Shaping a nanobody against a Bradyrhizobium HEAT repeat protein

The surface this nanobody covers is mostly helical, with alanines and other nonpolar side chains lying between arginines on one side and an acidic stretch that runs into a loop. It belongs to a HEAT repeat domain-containing protein from Bradyrhizobium. All structures and outcomes here reflect a computer model's view of the interface, not laboratory measurements.

Target sequence: MGKLNDADERVRCSALHTLACDRCKEGACKPEEGEVLPKAIRLLARDPDAHVRAMAIEVVGQFVHTNALAAAAVSAAQQDDENSTVRKKAGWYVPGGPIYRRTKPRLGTIGAEQSR

Starting nanobody: QVQLQESGGGLVQAGGSLTLSCAVSGLEFEYYSFGWFRQAPGKEREFVAAIRAFGDTTYYTDSVKGRFTISRDNAKNTVFLQMNSLKPEDTAVYYCAARVFGRSRRRMRESSVQYWGQGTQVTVSS

Predicted structure:
């Protein structure tokens, strides 16, 4: 978490990569949404380095099905980021995007509240 | 639930000043860009000013540059519009607007706004 504020963009990017890793999320290093998501959104919105912003999308994107702010932040990045690679990656995590569809909650959850 | 509540509107003589406030609740304030839009009778709603999430970067429409100042107070979850040297042409309903962050160094687009206030009337008399 403190490495997300490092002056070196490579340190900030590496810290985000660790937080985005699915294997770490299953273990003791899995960070809480309340601590991780706000900082990742801040990096996505503010970081001058496009690689850092692209990695922030990987963290924020883990919450797009369960957190309205995360979904909105990725959608805004797709529409507004000055870097075309960041816009393209954000598009993977918005509705209709390949990662969004691949990570959608299971049918059991859907069947309880969706008759369409 | 998100609420944006404007206040501070009223009647003022040309050359006068007003400060509009927008009290914001139900969202993580620091992650949002905020703006002011206005709608004069019989006209389309137009952009006035914006302030970006995570900082003090601001943008103004040309007709208010040098007269209006947008600001935000993260501790009070409040957005302000200081309006000086008011003109009759500034008469309108003023709306507070919010969108999650934003990197554009341009004016806030109306189509990107996620939440709107109810509006407050500003009337500038000659």
């Amino acid at each position: 978490m403190g490495k997300l504020n490092d002056a070196d963009e490579r340190v900030r990017c590496s810290a985000l990569h660790t937080l985005a890793c699915d294997r770490c999320k299953e273990g003791a290093c899995k960070p809480e949404e309340g601590e991780v998501l706000p900082k990742a959104i801040r990096l996505l919105a503010r970081d001058p380095d496009a690689h850092v912003r692209a990695m922030a999308i990987e963290v924020v994107g883990q919450f797009v099905h369960t957190n309205a702010l995360a979904a909105a932040a990725v959608s805004a990045a797709q529409q507004d980021d000055e870097n075309s690679t960041v816009r393209k990656k954000a598009g993977w995590y918005v509705p209709g995007g390949p990662i969004y569809r691949r990570t959608k909650p299971r049918l059991g959850t859907i069947g309880a509240e969706q008759s369409r | 639930q998100v609420q944006l509540q404007e206040s501070g509107g009223g009647l003022v003589q040309a050359g006068g000043s007003l400060t509009l406030s927008c009290a914001v609740s139900g969202l993580e304030f620091e992650y949002y860009s905020f703006g002011w839009f206005r709608q004069a009778p019989g006209k389309e709603r137009e952009f006035v000013a914006a302030i970006r999430a995570f900082g003090d970067t601001t943008y103004y429409t040309d007709s208010v540059k040098g007269r209006f100042t947008i600001s935000r107070d993260n501790a009070k979850n409040t957005v302000f519009l200081q309006m000086n040297s008011l003109k009759p042409e500034d008469t309108a309903v003023y709306y507070c607007a919010a969108r999650v962050f934003g990197r554009s160094r341009r004016r806030m687009r109306e189509s990107s706004v996620q939440y709107w206030g109810q509006g407050t009337q500003v009337t500038v008399s000659s």

Numbering is sequential along each chain, without an antibody scheme. Each mutant is made from and compared with the parent, the best design so far.

What does Arg103Val in the binder's CDR3 loop do? Predicted affinity falls. The arginine forms salt bridges with the target's Asp81 and Glu82 and hydrogen bonds to the Ala45 backbone. Valine's side chain can do neither, and its branching may fit the loop poorly; the mutant has no reliable pose.

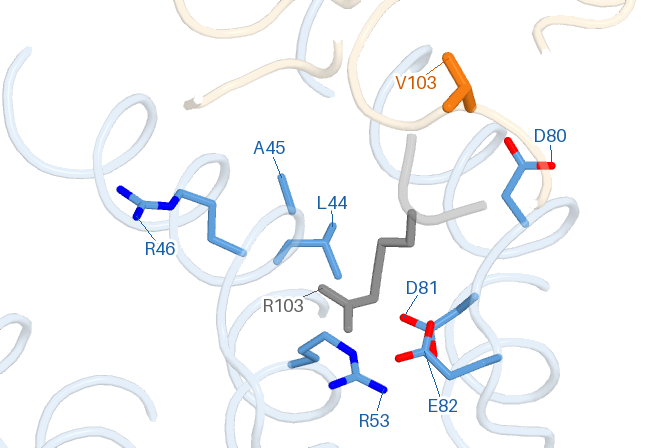
Arg103Val, laid onto the parent's pose near target Ala45, Asp81 and Glu82, with the old side chain gray, the new one orange and target residues blue. Throughout, dashed lines are the polar contacts of just the one model drawn; the text goes by what most predictions agree on, which may be fewer bonds.

How does Glu28Tyr in CDR1 fare? It is predicted to be tolerated, with no real change. Glutamate only grazes the target's Leu69, whereas tyrosine packs against it. The added contact earns nothing, so the parent stays.

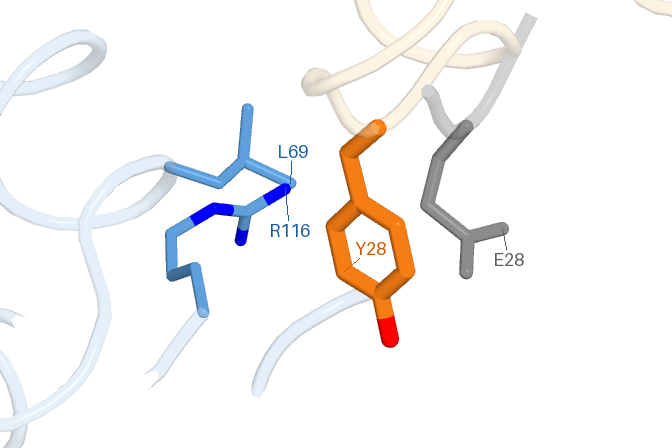
Glu28Tyr with target Leu69 and Arg116.

What about Tyr31Arg, also in CDR1? Predicted affinity falls sharply. The tyrosine rests on the target's Pro38, Ile41 and Leu69, a nonpolar patch that probably suits a ring better than a charge. No dependable pose emerges.

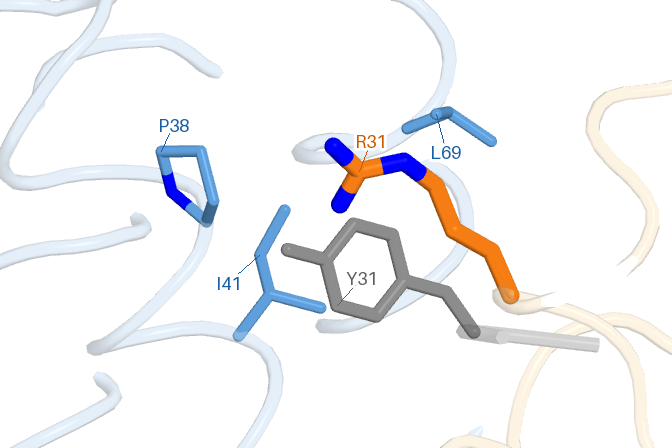
Tyr31Arg with target Pro38, Ile41 and Leu69.

What happens with Tyr32Thr in CDR1 and Gly102Phe in CDR3? The mutant ranks worse. In the parent, Tyr32 lies against the target's Leu69 and Gly102 just brushes Asp80. The mutant cannot be placed with confidence, and either substitution could be responsible.

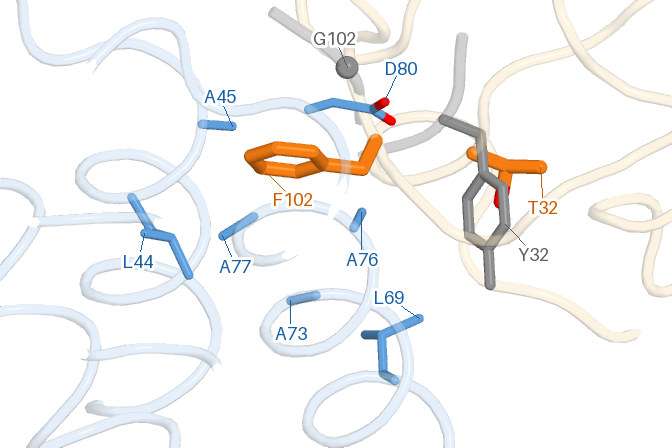
Tyr32Thr and Gly102Phe with target Leu69, Ala76 and Asp80.

How does Tyr31Ile compare? Predicted affinity decreases, and the pose is uncertain. Isoleucine is hydrophobic like the target's Pro38, Ile41 and Leu69, so the patch seems to need tyrosine's reach or flat shape too.

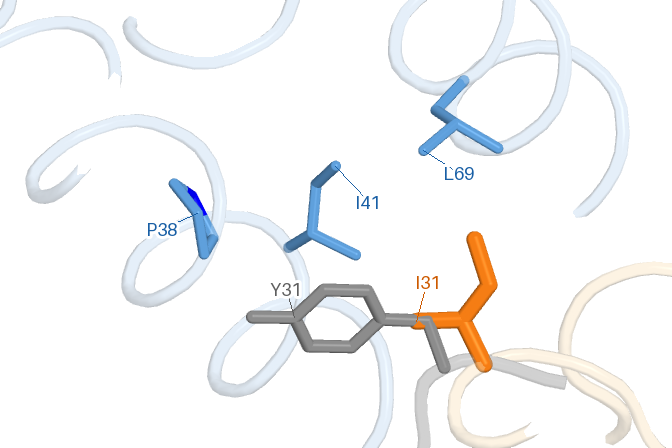
Tyr31Ile with target Pro38, Ile41 and Leu69.

What follows from Tyr31Thr with Ser104Arg in CDR3? The pair is predicted to be damaging. Threonine removes the ring from the nonpolar patch, while arginine replaces a serine that skims the target's Asp80. With no settled pose, any benefit from the new charge remains unknown.

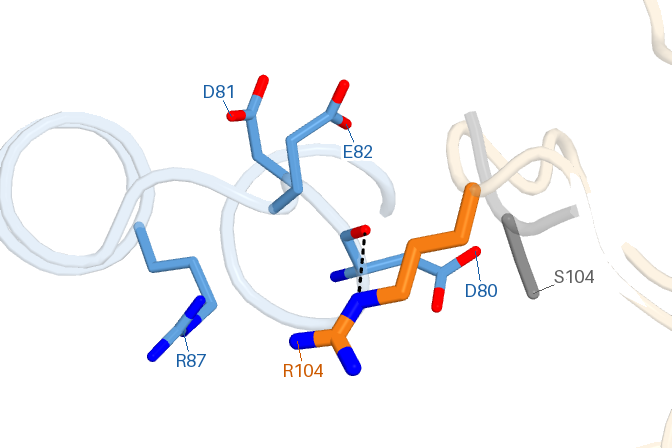
Ser104Arg with target Asp80, Asp81, Glu82 and Arg87.

What does Gly102Tyr do? Predicted affinity rises, and this mutant becomes the parent. Where glycine hardly meets the target, tyrosine packs against Leu44, Ala45, Ala76, Ala77, Asp80 and Asp81, and hydrogen bonds to Asp81 and the Leu44 backbone. A ring with a polar tip plausibly suits this partly nonpolar, partly acidic spot. The binder's Arg103 also gains a backbone-to-backbone hydrogen bond with the target's Ala45.

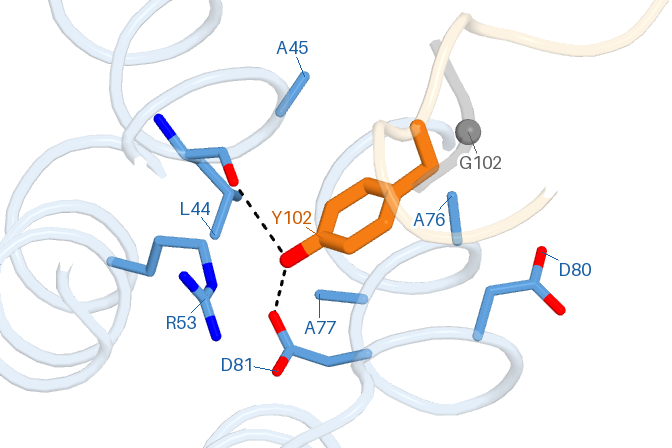
Gly102Tyr with target Leu44, Ala45, Ala76, Ala77, Asp80 and Asp81.

How do Phe54Lys in CDR2 and Phe101Leu in CDR3 fare? The mutant ranks far worse. The parent's Phe54 lies on the target's Arg42 and Arg46, and its Phe101 on Ala45 and Arg46. Lysine may be repelled by those arginines, but there is no trustworthy pose and the effects cannot be separated.

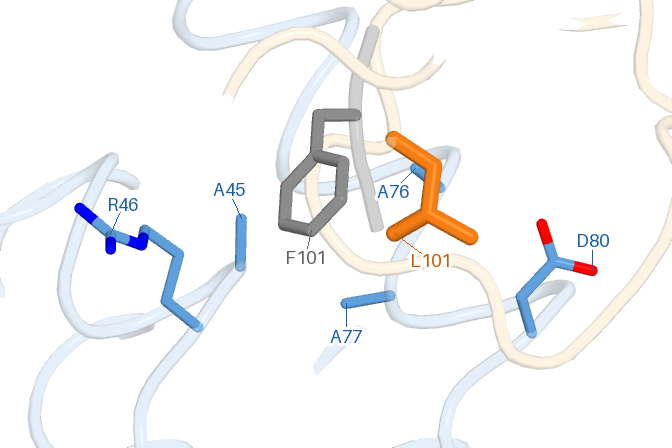
Phe101Leu, laid onto the parent's pose near target Ala45 and Arg46.

What about Arg99Lys with Arg103Ala, both in CDR3? Predicted affinity decreases. Lysine preserves the salt bridge to the target's Asp80, but alanine gives up the arginine's hold on Ala45, Arg46 and Glu82. The pose shifts, and the binder's Tyr31 and Tyr32 slip off the target's Pro38 and Leu69, respectively. Neither substitution can be singled out.

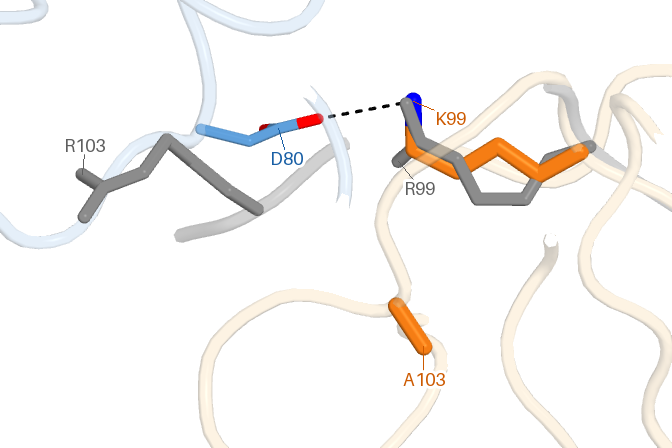
Arg99Lys and Arg103Ala with target Asp80, the old binder laid onto the new pose.

What comes of Tyr31Trp with Tyr102Glu? Predicted affinity falls steeply, and no convincing pose is found. Tryptophan may crowd the patch around the target's Ile41, while glutamate replaces a well-packed ring with negative charge beside Asp80 and Asp81. Either could explain the loss.

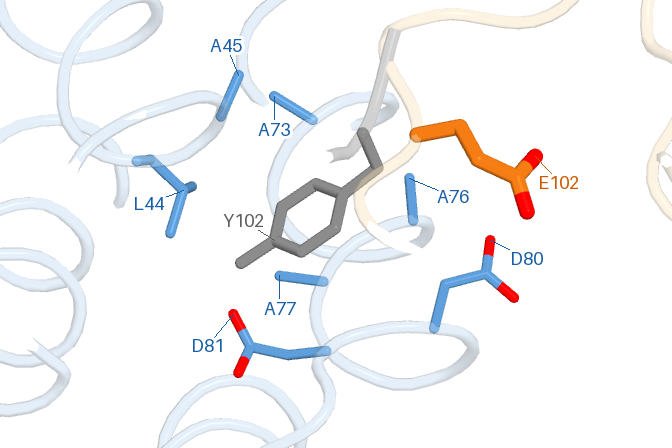
Tyr102Glu with target Leu44, Ala45, Asp80 and Asp81.

How does Glu30Asp in CDR1 combine with Tyr102His? The mutant ranks about level with the parent, which stays. The shorter aspartate loses the salt bridge to the target's Arg42. Histidine keeps most of tyrosine's packing and the hydrogen bond to Asp81, though not the one to Leu44. Neither lost bond appears essential.

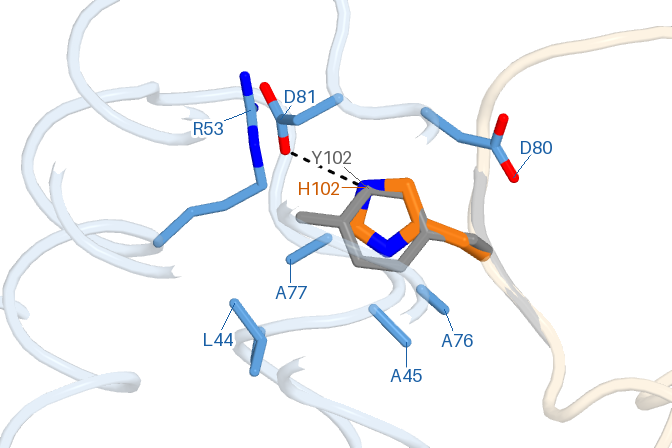
Tyr102His with target Leu44, Ala45, Ala77, Asp80 and Asp81.

What do Phe54Val and Arg99Tyr do? They are predicted to be severely damaging together. Valine removes the ring from the target's Arg42 and Arg46, and tyrosine cannot form a salt bridge with Asp80. The pose is unresolved, and both losses may contribute.

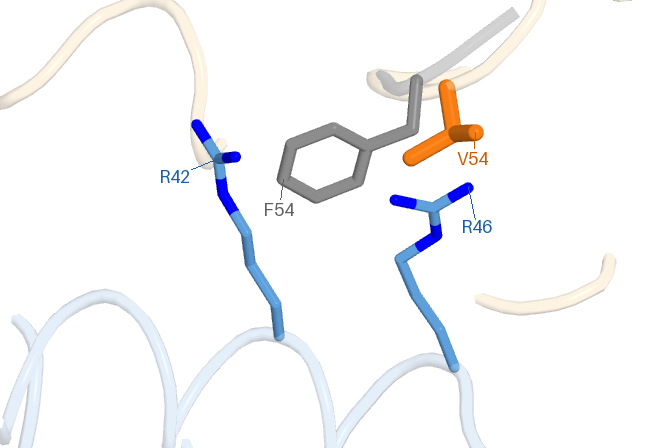
Phe54Val, laid onto the parent's pose near target Arg42 and Arg46.

What about Tyr31Ser with Ser111Asp in CDR3? The mutant ranks much worse and lacks a credible pose. Serine is probably too small to cover the target's Pro38, Ile41 and Leu69. Aspartate, replacing a serine that grazes Gln79, may also be unwelcome near the acidic stretch.

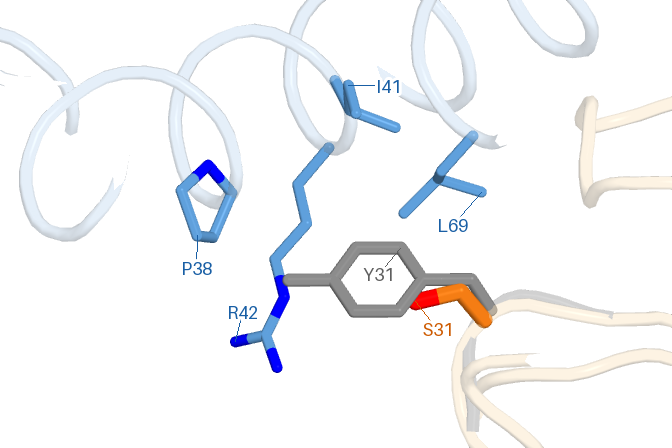
Tyr31Ser, laid onto the parent's pose near target Pro38, Ile41 and Leu69.

How do Phe101Ala and Tyr102Ala fare? Predicted affinity increases, making this the new parent. Most of the rings' contacts vanish: Ala101 only skims the target's Ala45 and Ala76, and Ala102 packs on Ala76. However, the backbone of the binder's residue 103 now hydrogen bonds to that of the target's Glu82 as well as Ala45. Smaller side chains may let the loop settle closer, though neither substitution is tested alone.

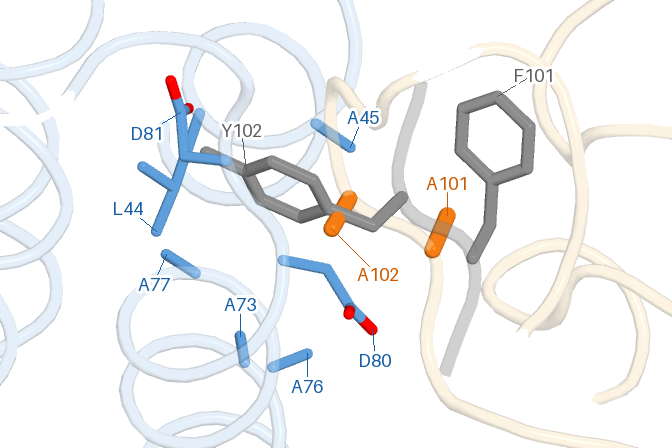
Phe101Ala and Tyr102Ala with target Leu44, Ala45, Ala76 and Asp80.

What does Arg103Ala do in this parent? Predicted affinity is essentially unchanged, and the parent stays. Alanine loses the salt bridge to the target's Glu82 but keeps both backbone hydrogen bonds and still touches Arg53. It also removes a positive charge beside Arg53, which may offset the loss. Unlike in the earlier parents, backbone contacts seem enough to hold this position.

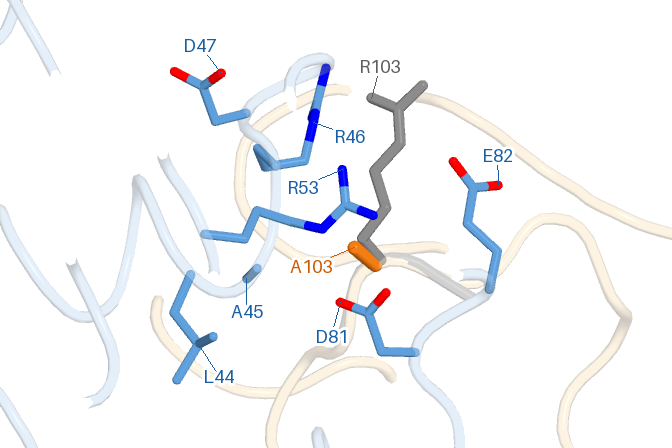
Arg103Ala with target Ala45, Arg46, Arg53 and Glu82.

What happens with Val100Ala in CDR3 plus Arg103Ala? Predicted affinity rises markedly, and both are carried forward. Since Arg103Ala alone is neutral, the gain points to Val100Ala, at least in this pairing. Valine touches the target's Leu69, Ala72 and Ala73, while alanine keeps only Ala72. The binder's Glu28 now packs on Leu69, and its Arg106 forms a salt bridge with Asp80, suggesting that less bulk allows a better overall fit.

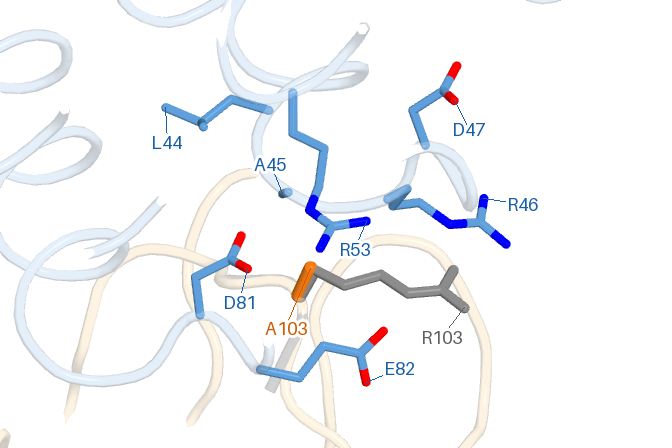
Arg103Ala with target Ala45, Arg53, Asp81 and Glu82.

What about Phe54Tyr with Ala100Gly? The mutant ranks far worse. Tyrosine keeps the ring's contacts, adding the target's Ile41 and a backbone hydrogen bond with Arg46, while glycine barely reaches Ala72. The binder's Arg106 loses its salt bridge to Asp80, and its Arg52 comes close to the like-charged Arg46. Glycine may loosen the loop, but the cause is not isolated.

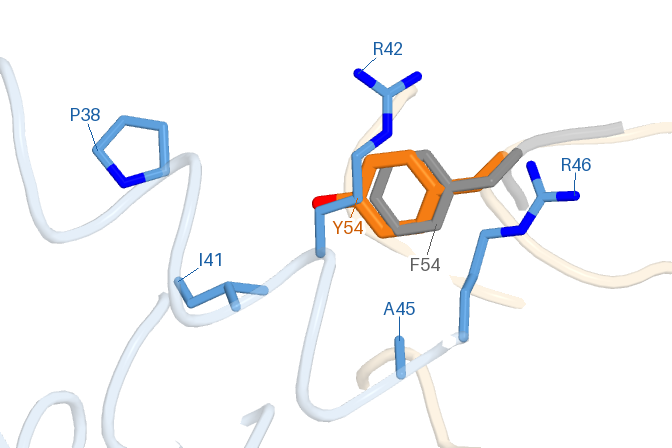
Phe54Tyr with target Ile41, Arg42, Ala45 and Arg46.

How do Phe54Ala and Ser112Asn in CDR3 fare? Predicted affinity decreases greatly, with no clear pose. Alanine cannot span the target's Arg42, Ala45 and Arg46, and asparagine may disturb the serine's packing on Gln79 and hydrogen bond to Asp80. Their shares of the loss are unknown.

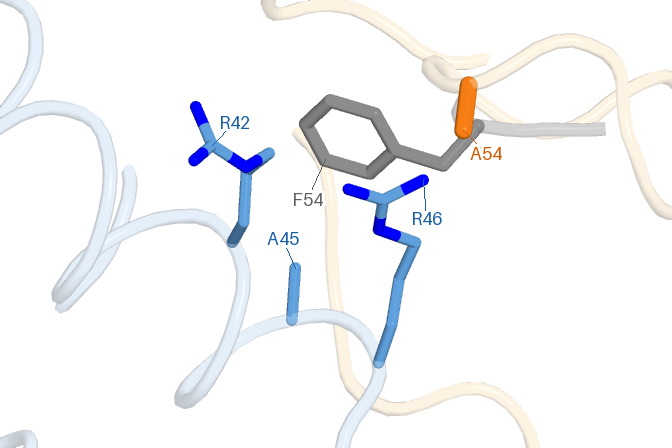
Phe54Ala with target Arg42, Ala45 and Arg46.

The best design overall is therefore the mutant that adds Val100Ala and Arg103Ala. It has alanine throughout positions 100 to 103, ranks far better than the start and has a confidently predicted interface.

Final nanobody: QVQLQESGGGLVQAGGSLTLSCAVSGLEFEYYSFGWFRQAPGKEREFVAAIRAFGDTTYYTDSVKGRFTISRDNAKNTVFLQMNSLKPEDTAVYYCAARAAAASRRRMRESSVQYWGQGTQVTVSS

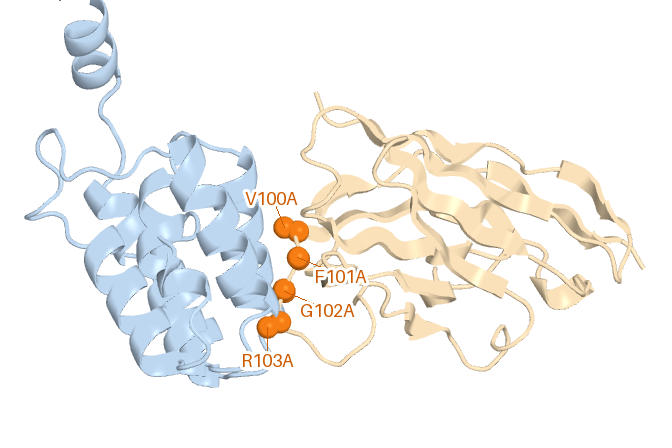
The final complex, with the target pale blue, the binder pale orange and side chains that differ from the start as orange spheres.

For this target, the predictions favor rings on the flank of a slim CDR3. The binder's Tyr31 covers the target's Ile41 and Leu69, helped on Leu69 by Tyr32, and every mutant replacing Tyr31 ranks worse. The binder's Phe54 lies across the target's Arg42, Ala45 and Arg46 and looks worth keeping, although it is only ever changed alongside another residue.

At binder positions 100 to 103, the predictions favor alanines, which fit against the target's Ala72 and Ala76 while the backbone hydrogen bonds to Ala45 and Glu82. Beside them, positive and polar side chains suit the acidic stretch: the binder's Arg99, Arg106, Arg109 and Ser112 engage the target's Asp80, and its Arg105 pairs with Glu82.

The predictions argue against charge or branching at position 31 and, less firmly, against glycine at 100 or new acidic residues near the target's Asp80. Bulk added just to gain contacts is no sure route either: tyrosine at 102 improves on glycine, yet designs with small side chains there and at 101 rank better still.